Student: A tyrosine sits in a loop just ahead of a helix that offers both hydrophobic and charged side chains. That is our site on the putative catalytic core domain of a MazG NTP pyrophosphohydrolase from Pseudomonadota.

The target sequence is: MTDPKFIELIEAATKEAEKAMLKFPQPNYVLLKIAEEAGEVVKEGVHCSEGRGDYKNLKTEITQVIAMLYRLHQEGDQTIGLEPIKNF

The starting minibinder, 83 residues long, is: SQLERNQEEAARLIGQIIELGGRLSDPDYEAFKAEFNAVLADWDAWKAANPGIDPKSEAFLQKVAEMLQKVQVVVDKHLALLQ

A model of the two together, with the target as the first chain:
């Protein structure tokens, strides 16, 4: 049974990704941005585990990574000729 | 080909950026982010100045290579802090 809190997070991430796709259309560096957002998740995750982070910020960073992964799925990355993943 | 070289450089940069996220201090990663996003802002400006450019064209592939090199300079600067 899927956790409704996770579904809510996925939906928020999808909406953010759709806004970004309209505002910053391809070609764009989707894979490089995924790497940068992953770094932010790792850093805030460690902060939270050490008792000096903010779980709200961690949730925001997770949402941003999911948004970029959704964008990768929908559009690929035209700067390196990567086709939309949904086509496979 | 230039596309293949761009793909290889992007893959290398991706691994290095992830390493920076895991190893830089918080202030150093924030400085990296600011510089990284400034390079991406230059890319956005170039796109606005070159609407409709063919992503298979030599001009596009060379511009991507140029921007990847600018990101590499930023990444190298911040990797040096780990030495």
């Amino acid at each position: 049974m899927t956790d409704p809190k996770f579904i809510e997070l996925i939906e928020a991430a999808t909406k953010e990704a759709e806004k970004a796709m309209l505002k910053f259309p391809q070609p764009n560096y989707v894979l490089l941005k995924i790497a940068e957002e992953a770094g932010e998740v790792v850093k805030e995750g460690v902060h939270c585990s050490e008792g000096r982070g903010d779980y709200k910020n961690l949730k925001t960073e997770i949402t941003q990574v999911i948004a970029m992964l959704y964008r990768l799925h929908q559009e690929g990355d035209q700067t390196i000729g990567l086709e939309p993943i949904k086509n496979f | 080909s230039q596309l293949e070289r761009n793909q290889e450089e992007a893959a290398r940069l991706i691994g290095q950026i992830i390493e920076l996220g895991g190893r830089l201090s918080d202030p150093d990663y924030e400085a990296f982010k600011a510089e990284f996003n400034a390079v991406l802002a230059d890319w956005d400006a170039w796109k606005a100045a070159n609407p409709g450019i063919d992503p298979k064209s030599e001009a596009f592939l060379q511009k991507v290579a140029e921007m990847l090199q600018k990101v590499q300079v930023v990444v190298d600067k911040h990797l040096a802090l780990l030495q």

How do they meet?

Tutor: The binder's first two helices lie against the target helix, and all three reach target loops. Every structure here is computed, and calculation rather than measurement decides whether a substitution strengthens binding, weakens it or leaves it alone. Each step is compared with the baseline, the best design so far.

Student: What happens with L3→D and D26→T in the binder?

Tutor: The pair is predicted to diminish binding and is dropped. L3, on helix 1, rests against target I80, which aspartate hardly reaches. D26, on helix 2, forms salt bridges with target K43 and R52 and a hydrogen bond with H47, all lost with neutral threonine. Either substitution could be responsible.

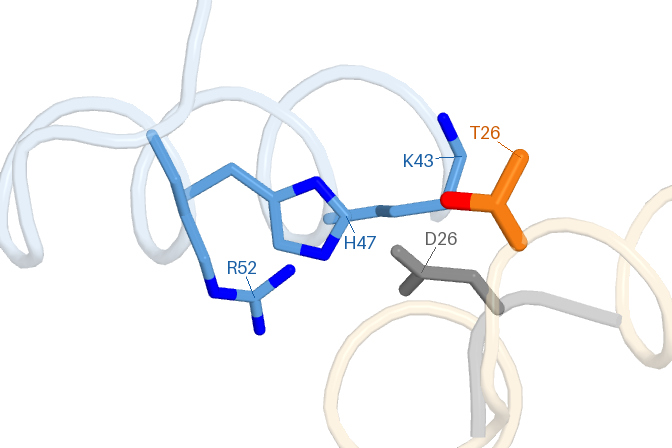
Binder D26→T beside target K43, H47 and R52, with the old side chain gray, the new one orange and target residues blue. Only one of the repeated predictions is pictured each time, with dashes for its possible hydrogen bonds; the description keeps to bonds found in a majority of the models.

Student: And N37→Y with L40→A, on helix 2?

Tutor: They rank about level with the baseline, which stays. Tyrosine lies against target K33 and E36 and hydrogen-bonds to E36, while alanine gives up leucine's packing against target Y29 and K33. Gain and loss may cancel.

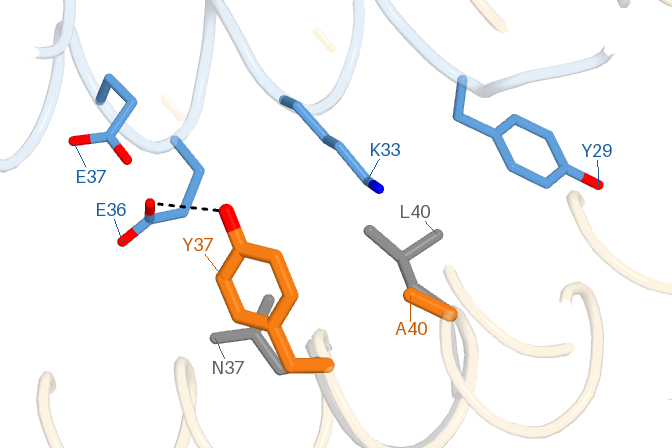
Binder N37→Y and L40→A with target Y29, K33, E36 and E37.

Student: What about N6→Y and K33→R in the binder?

Tutor: This design underperforms in silico and is set aside. Position 6 only grazes target I80 either way. Arginine keeps lysine's salt bridge to target E40 and adds one to E36, but stops packing against E36. An extra charge pair does not guarantee a better prediction.

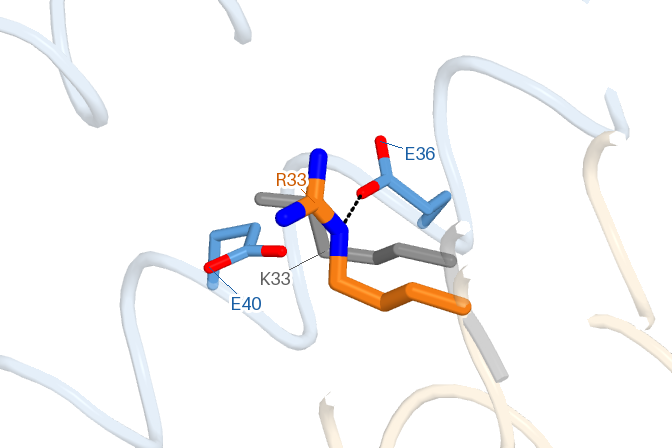
Binder K33→R with target E36 and E40.

Student: How do I14→M and G22→A fare on helix 1?

Tutor: They are predicted to boost binding and become the baseline. The contacts hardly explain it: methionine covers target L31 and A35 as isoleucine does, and position 22 still only brushes target V42. Alanine favors a helix more than glycine does, which may contribute.

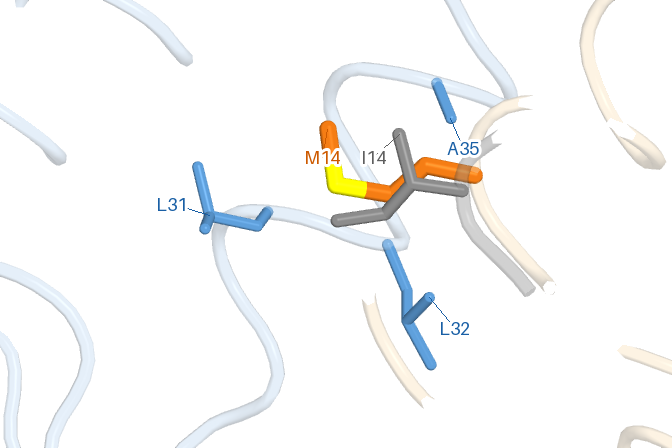
Binder I14→M with target L31, L32 and A35.

Student: Suppose the binder takes Y29→L and N37→S?

Tutor: Predicted binding is essentially unchanged, so neither is kept. The binder's tyrosine hydrogen-bonds to the backbone of target E36 and lies across G39, E40 and K43; leucine retains only E40. Serine loses asparagine's hydrogen bond to target K33. Perhaps in compensation, binder A22 gains a backbone hydrogen bond with target G39 and settles against V42.

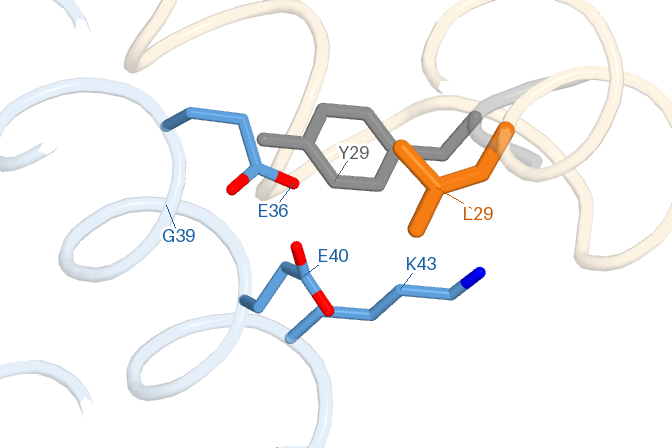
Binder Y29→L with target E36, G39, E40 and K43.

Student: And the same Y29→L with Q7→R?

Tutor: That combination ranks higher and is carried forward. Leucine now leans on target K43, and binder A22 makes the same new contacts. Arginine, like glutamine, touches target I80 and hydrogen-bonds to its backbone. Comparison with the previous step points toward R7, but binder N37 is also retained here, so the credit is uncertain.

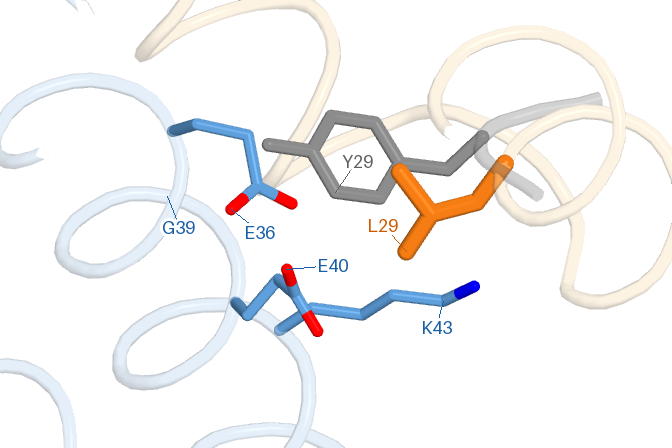
Binder Y29→L among target E36, G39, E40 and K43.

Student: What do K47→Y and M67→F do?

Tutor: The design is predicted to bind more tightly and becomes the baseline. On helix 2, lysine's hydrogen bonds to the backbone of target P25 and P27 give way to a tyrosine that contacts Q26 and hydrogen-bonds to Q78. On helix 3, phenylalanine keeps methionine's contact with target Y29 and adds L32. Rings may suit these surfaces, though binder F60 loses its packing and neither substitution is isolated.

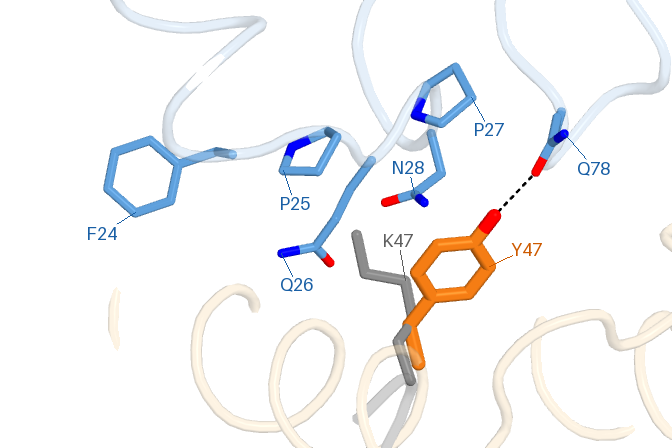
Binder K47→Y with target P25, Q26, P27 and Q78.

Student: How about A22→G with S25→D?

Tutor: The calculation disfavors them, and the baseline holds. Glycine loses alanine's backbone hydrogen bond with target G39 and its contact with V42. In the binder's loop, aspartate loses serine's backbone hydrogen bond to target K43 and forms no salt bridge in return. Backbone placement may matter more here than an added charge.

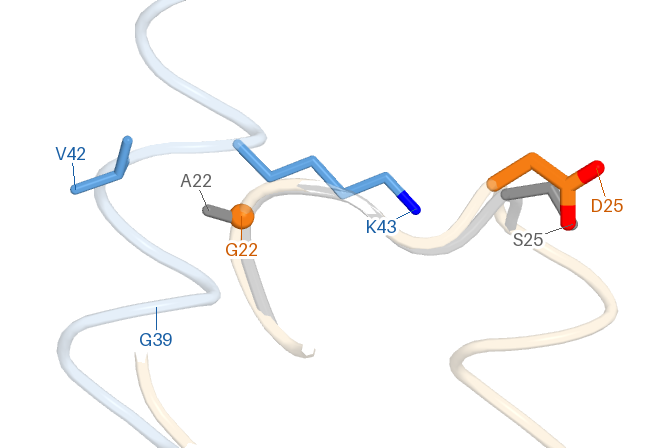
Binder A22→G and S25→D with target G39, V42 and K43.

Student: And E8→R with L61→K?

Tutor: They make no appreciable difference in silico and are not adopted. Neither position has a lasting contact with the target before or after, which probably explains the indifference.

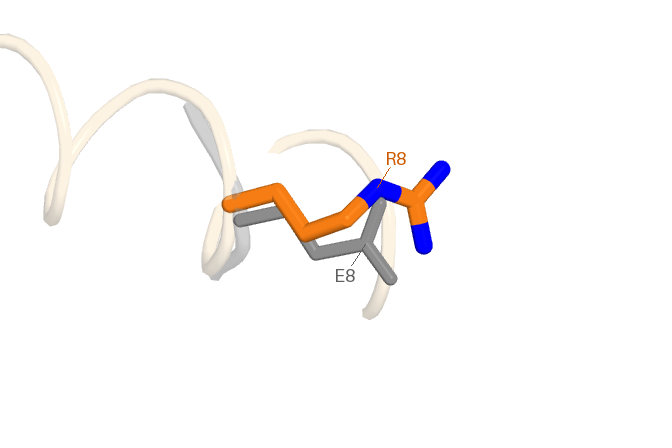
Binder E8→R, with no target residue near enough to draw.

Student: What comes of M14→A and K70→D?

Tutor: This pair outperforms the baseline in silico and replaces it. Alanine gives up methionine's packing against target L31 and A35, while binder I17 gains contact with target L32. Position 70 has no stable target contact in either form. A small residue at 14 might let its neighbors fit better, but the charge reversal could also contribute.

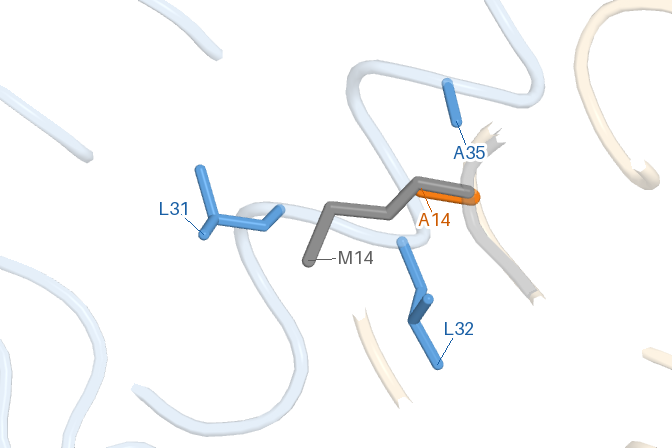
Binder M14→A with target L31, L32 and A35.

Student: What if A10→T, I18→T and W43→S come together?

Tutor: They are favored by the calculation, and all three are kept. On helix 1, T10 presses against target L32, which alanine only skims. T18 exchanges isoleucine's packing against target A35 for a hydrogen bond to its backbone. Serine surrenders tryptophan's packing against target N28, Y29 and T79, but binder Y47 now lies against target P27 and Y29 and hydrogen-bonds to the latter. Removing the large ring may make room for it.

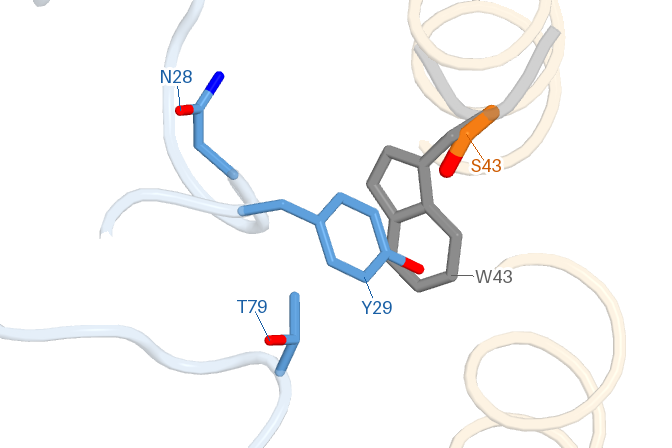
Binder W43→S with target N28, Y29 and T79.

Student: How does the binder do with K33→F and F67→Y?

Tutor: It is predicted to bind far more weakly, so both are discarded. Phenylalanine covers target E36, G39 and E40 but cannot replace lysine's salt bridge to E40. Y67 still meets target Y29. Binder I17 also loses packing and T18 its hydrogen bond, although D26 gains contacts. A nonpolar ring against two carboxylates is a plausible cost.

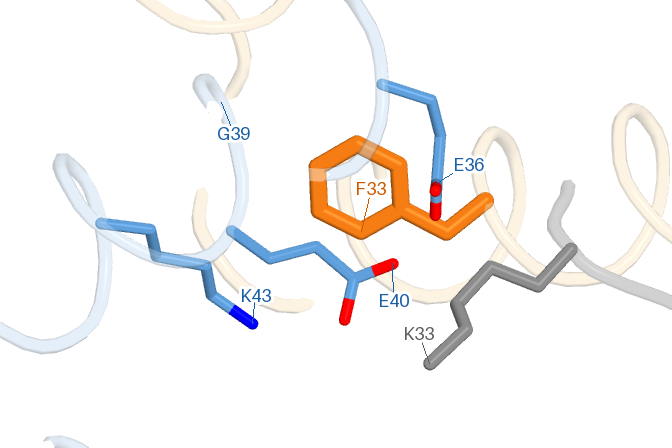
Binder K33→F with target E36, G39, E40 and K43.

Student: And R7→M with D44→W?

Tutor: That step ranks lower, leaving the baseline in place. Methionine still touches target I80, but its side chain cannot donate arginine's hydrogen bond to the backbone. Tryptophan gains packing against target F24 and P25, in a loop that aspartate only brushes. The lost bond may outweigh that gain, or the bulk may itself be costly.

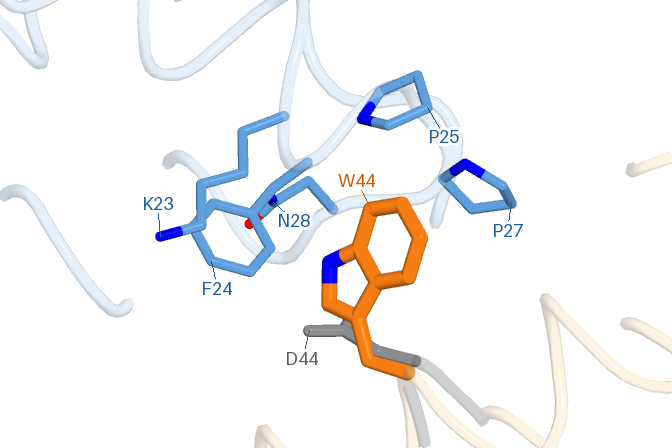
Binder D44→W with target F24, P25, P27 and N28.

Student: What about binder K33→F paired with F60→L?

Tutor: It underperforms by a wide margin in silico and is dropped. The salt bridge to target E40 disappears again. On helix 3, leucine keeps phenylalanine's contact with target P27 but loses Q78 and T79. Two large setbacks sharing K33→F cast suspicion on it, though it appears alone in neither.

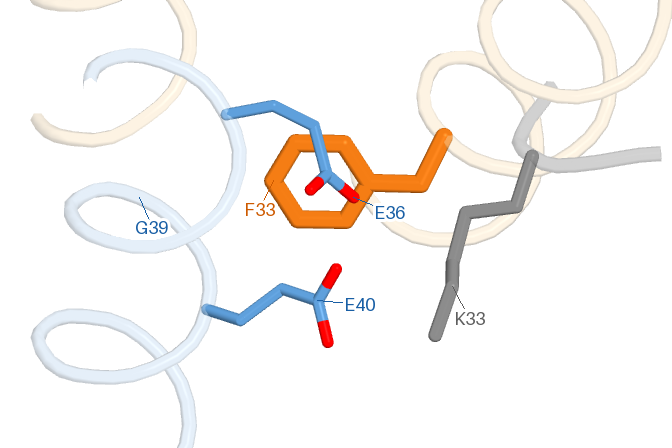
Binder K33→F with target E36, G39 and E40.

Student: How do A14→R, F67→W and L68→I turn out?

Tutor: They are predicted to diminish binding sharply, and none is kept. Arginine brings a charge against target A35, in a hydrophobic patch. Tryptophan contacts target Y29 as phenylalanine does, but binder Y47 loses its packing and hydrogen bond there. Position 68 stays marginal. Misplaced charge or crowding around the target tyrosine could be responsible.

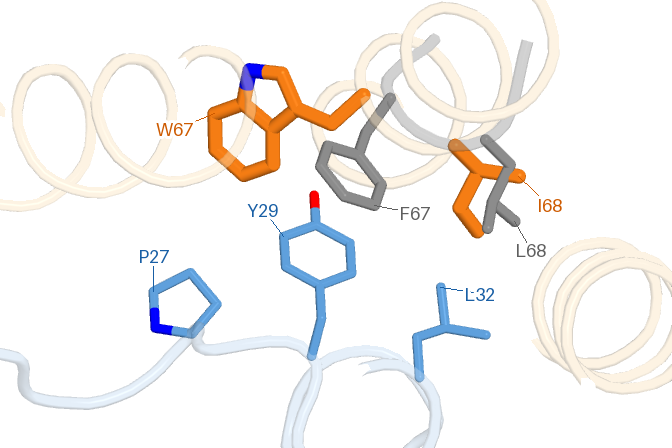
Binder F67→W and L68→I with target P27, Y29 and L32.

Student: And A22→G with L68→Y?

Tutor: The pair ranks lower, so the baseline stands. Glycine keeps the backbone hydrogen bond with target G39 but loses alanine's packing against G39 and V42. Tyrosine reaches target Y29 and L32, where leucine makes little contact, while binder T10 shifts from target L32 to L31. Both returns to glycine accompany a decline, suggesting that the methyl group is useful.

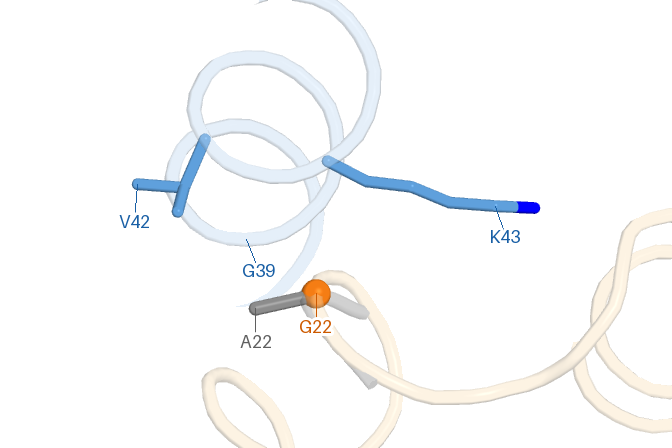
Binder A22→G with target G39, V42 and K43.

Student: What happens with L24→I and D26→A?

Tutor: Weaker binding is predicted, and they are left out. Both loosen the hold on target K43: loop position 24 loses its backbone hydrogen bond, and alanine cannot form aspartate's salt bridge. As with D26→T, removing the acid may leave that lysine poorly paired.

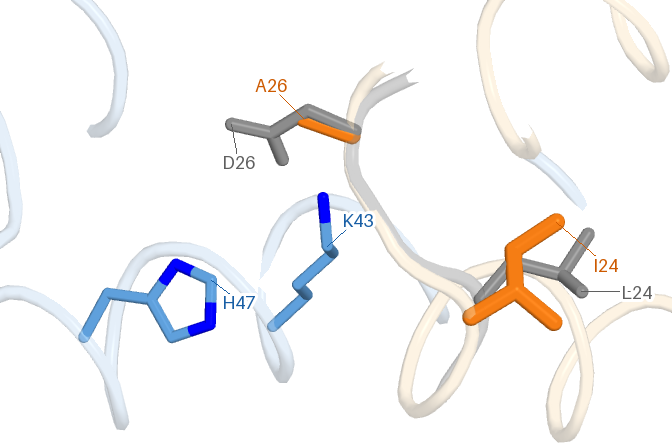
Binder D26→A and L24→I with target K43 and H47.

Student: And I17→A with L29→F?

Tutor: The calculation strongly disfavors them, and neither is adopted. Isoleucine spans target L32, A35 and E36, whereas alanine reaches only E36. Phenylalanine keeps leucine's contact with target E40 but loses K43. Binder T10 also comes away from target L32, so uncovering the hydrophobic patch is one likely cause.

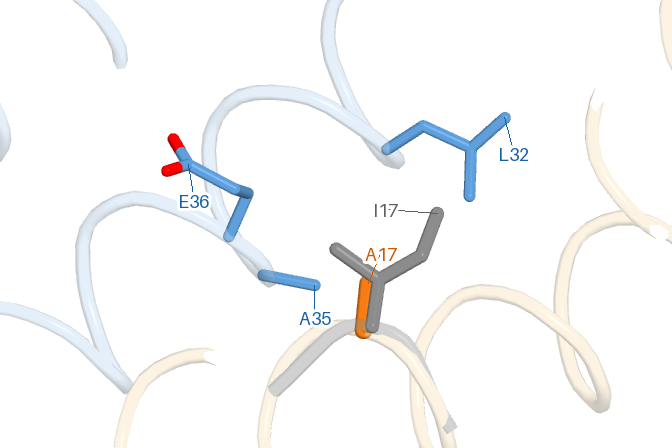
Binder I17→A with target L32, A35 and E36.

Student: Which design comes out best overall?

Tutor: The baseline reached with A10→T, I18→T and W43→S, which ranks far higher than the start. Relative to the start it also carries Q7→R, I14→A, G22→A, Y29→L, K47→Y, M67→F and K70→D.

Its sequence is: SQLERNREETARLAGQITELGARLSDPDLEAFKAEFNAVLADSDAWYAANPGIDPKSEAFLQKVAEFLQDVQVVVDKHLALLQ

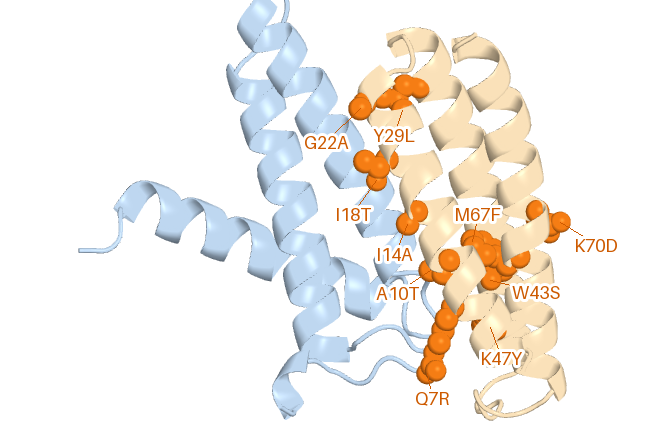
The whole final complex, with the target pale blue, the binder pale orange and side chains that differ from the start as orange spheres.

Student: So what does this target want from a binder?

Tutor: The final interface is predicted with confidence, but the substitutions come in groups, so preferences at single positions are inferences. Against target L32 and A35, the predictions favor a branched hydrophobic residue at binder position 17, threonines at 10 and 18, and alanine at 14. Binder A22 fits closely against target G39 and V42.

The charged stretch favors complementary partners: binder K33 for target E40, and binder D26 for target K43, supported by binder L29 and the loop backbone at 24 and 25. The target loops around P27, Y29 and T79 favor the binder's aromatic Y47, F60 and F67, with L40 and V64 alongside. At target I80, the favored arrangement is a hydrophobic residue at binder position 3 and a hydrogen-bond donor at 7.

The predictions argue against removing the binder's acid at 26 or returning to glycine at 22, and most strongly against combinations that put phenylalanine at 33, shrink 17 to alanine, or bring arginine to 14 with tryptophan at 67.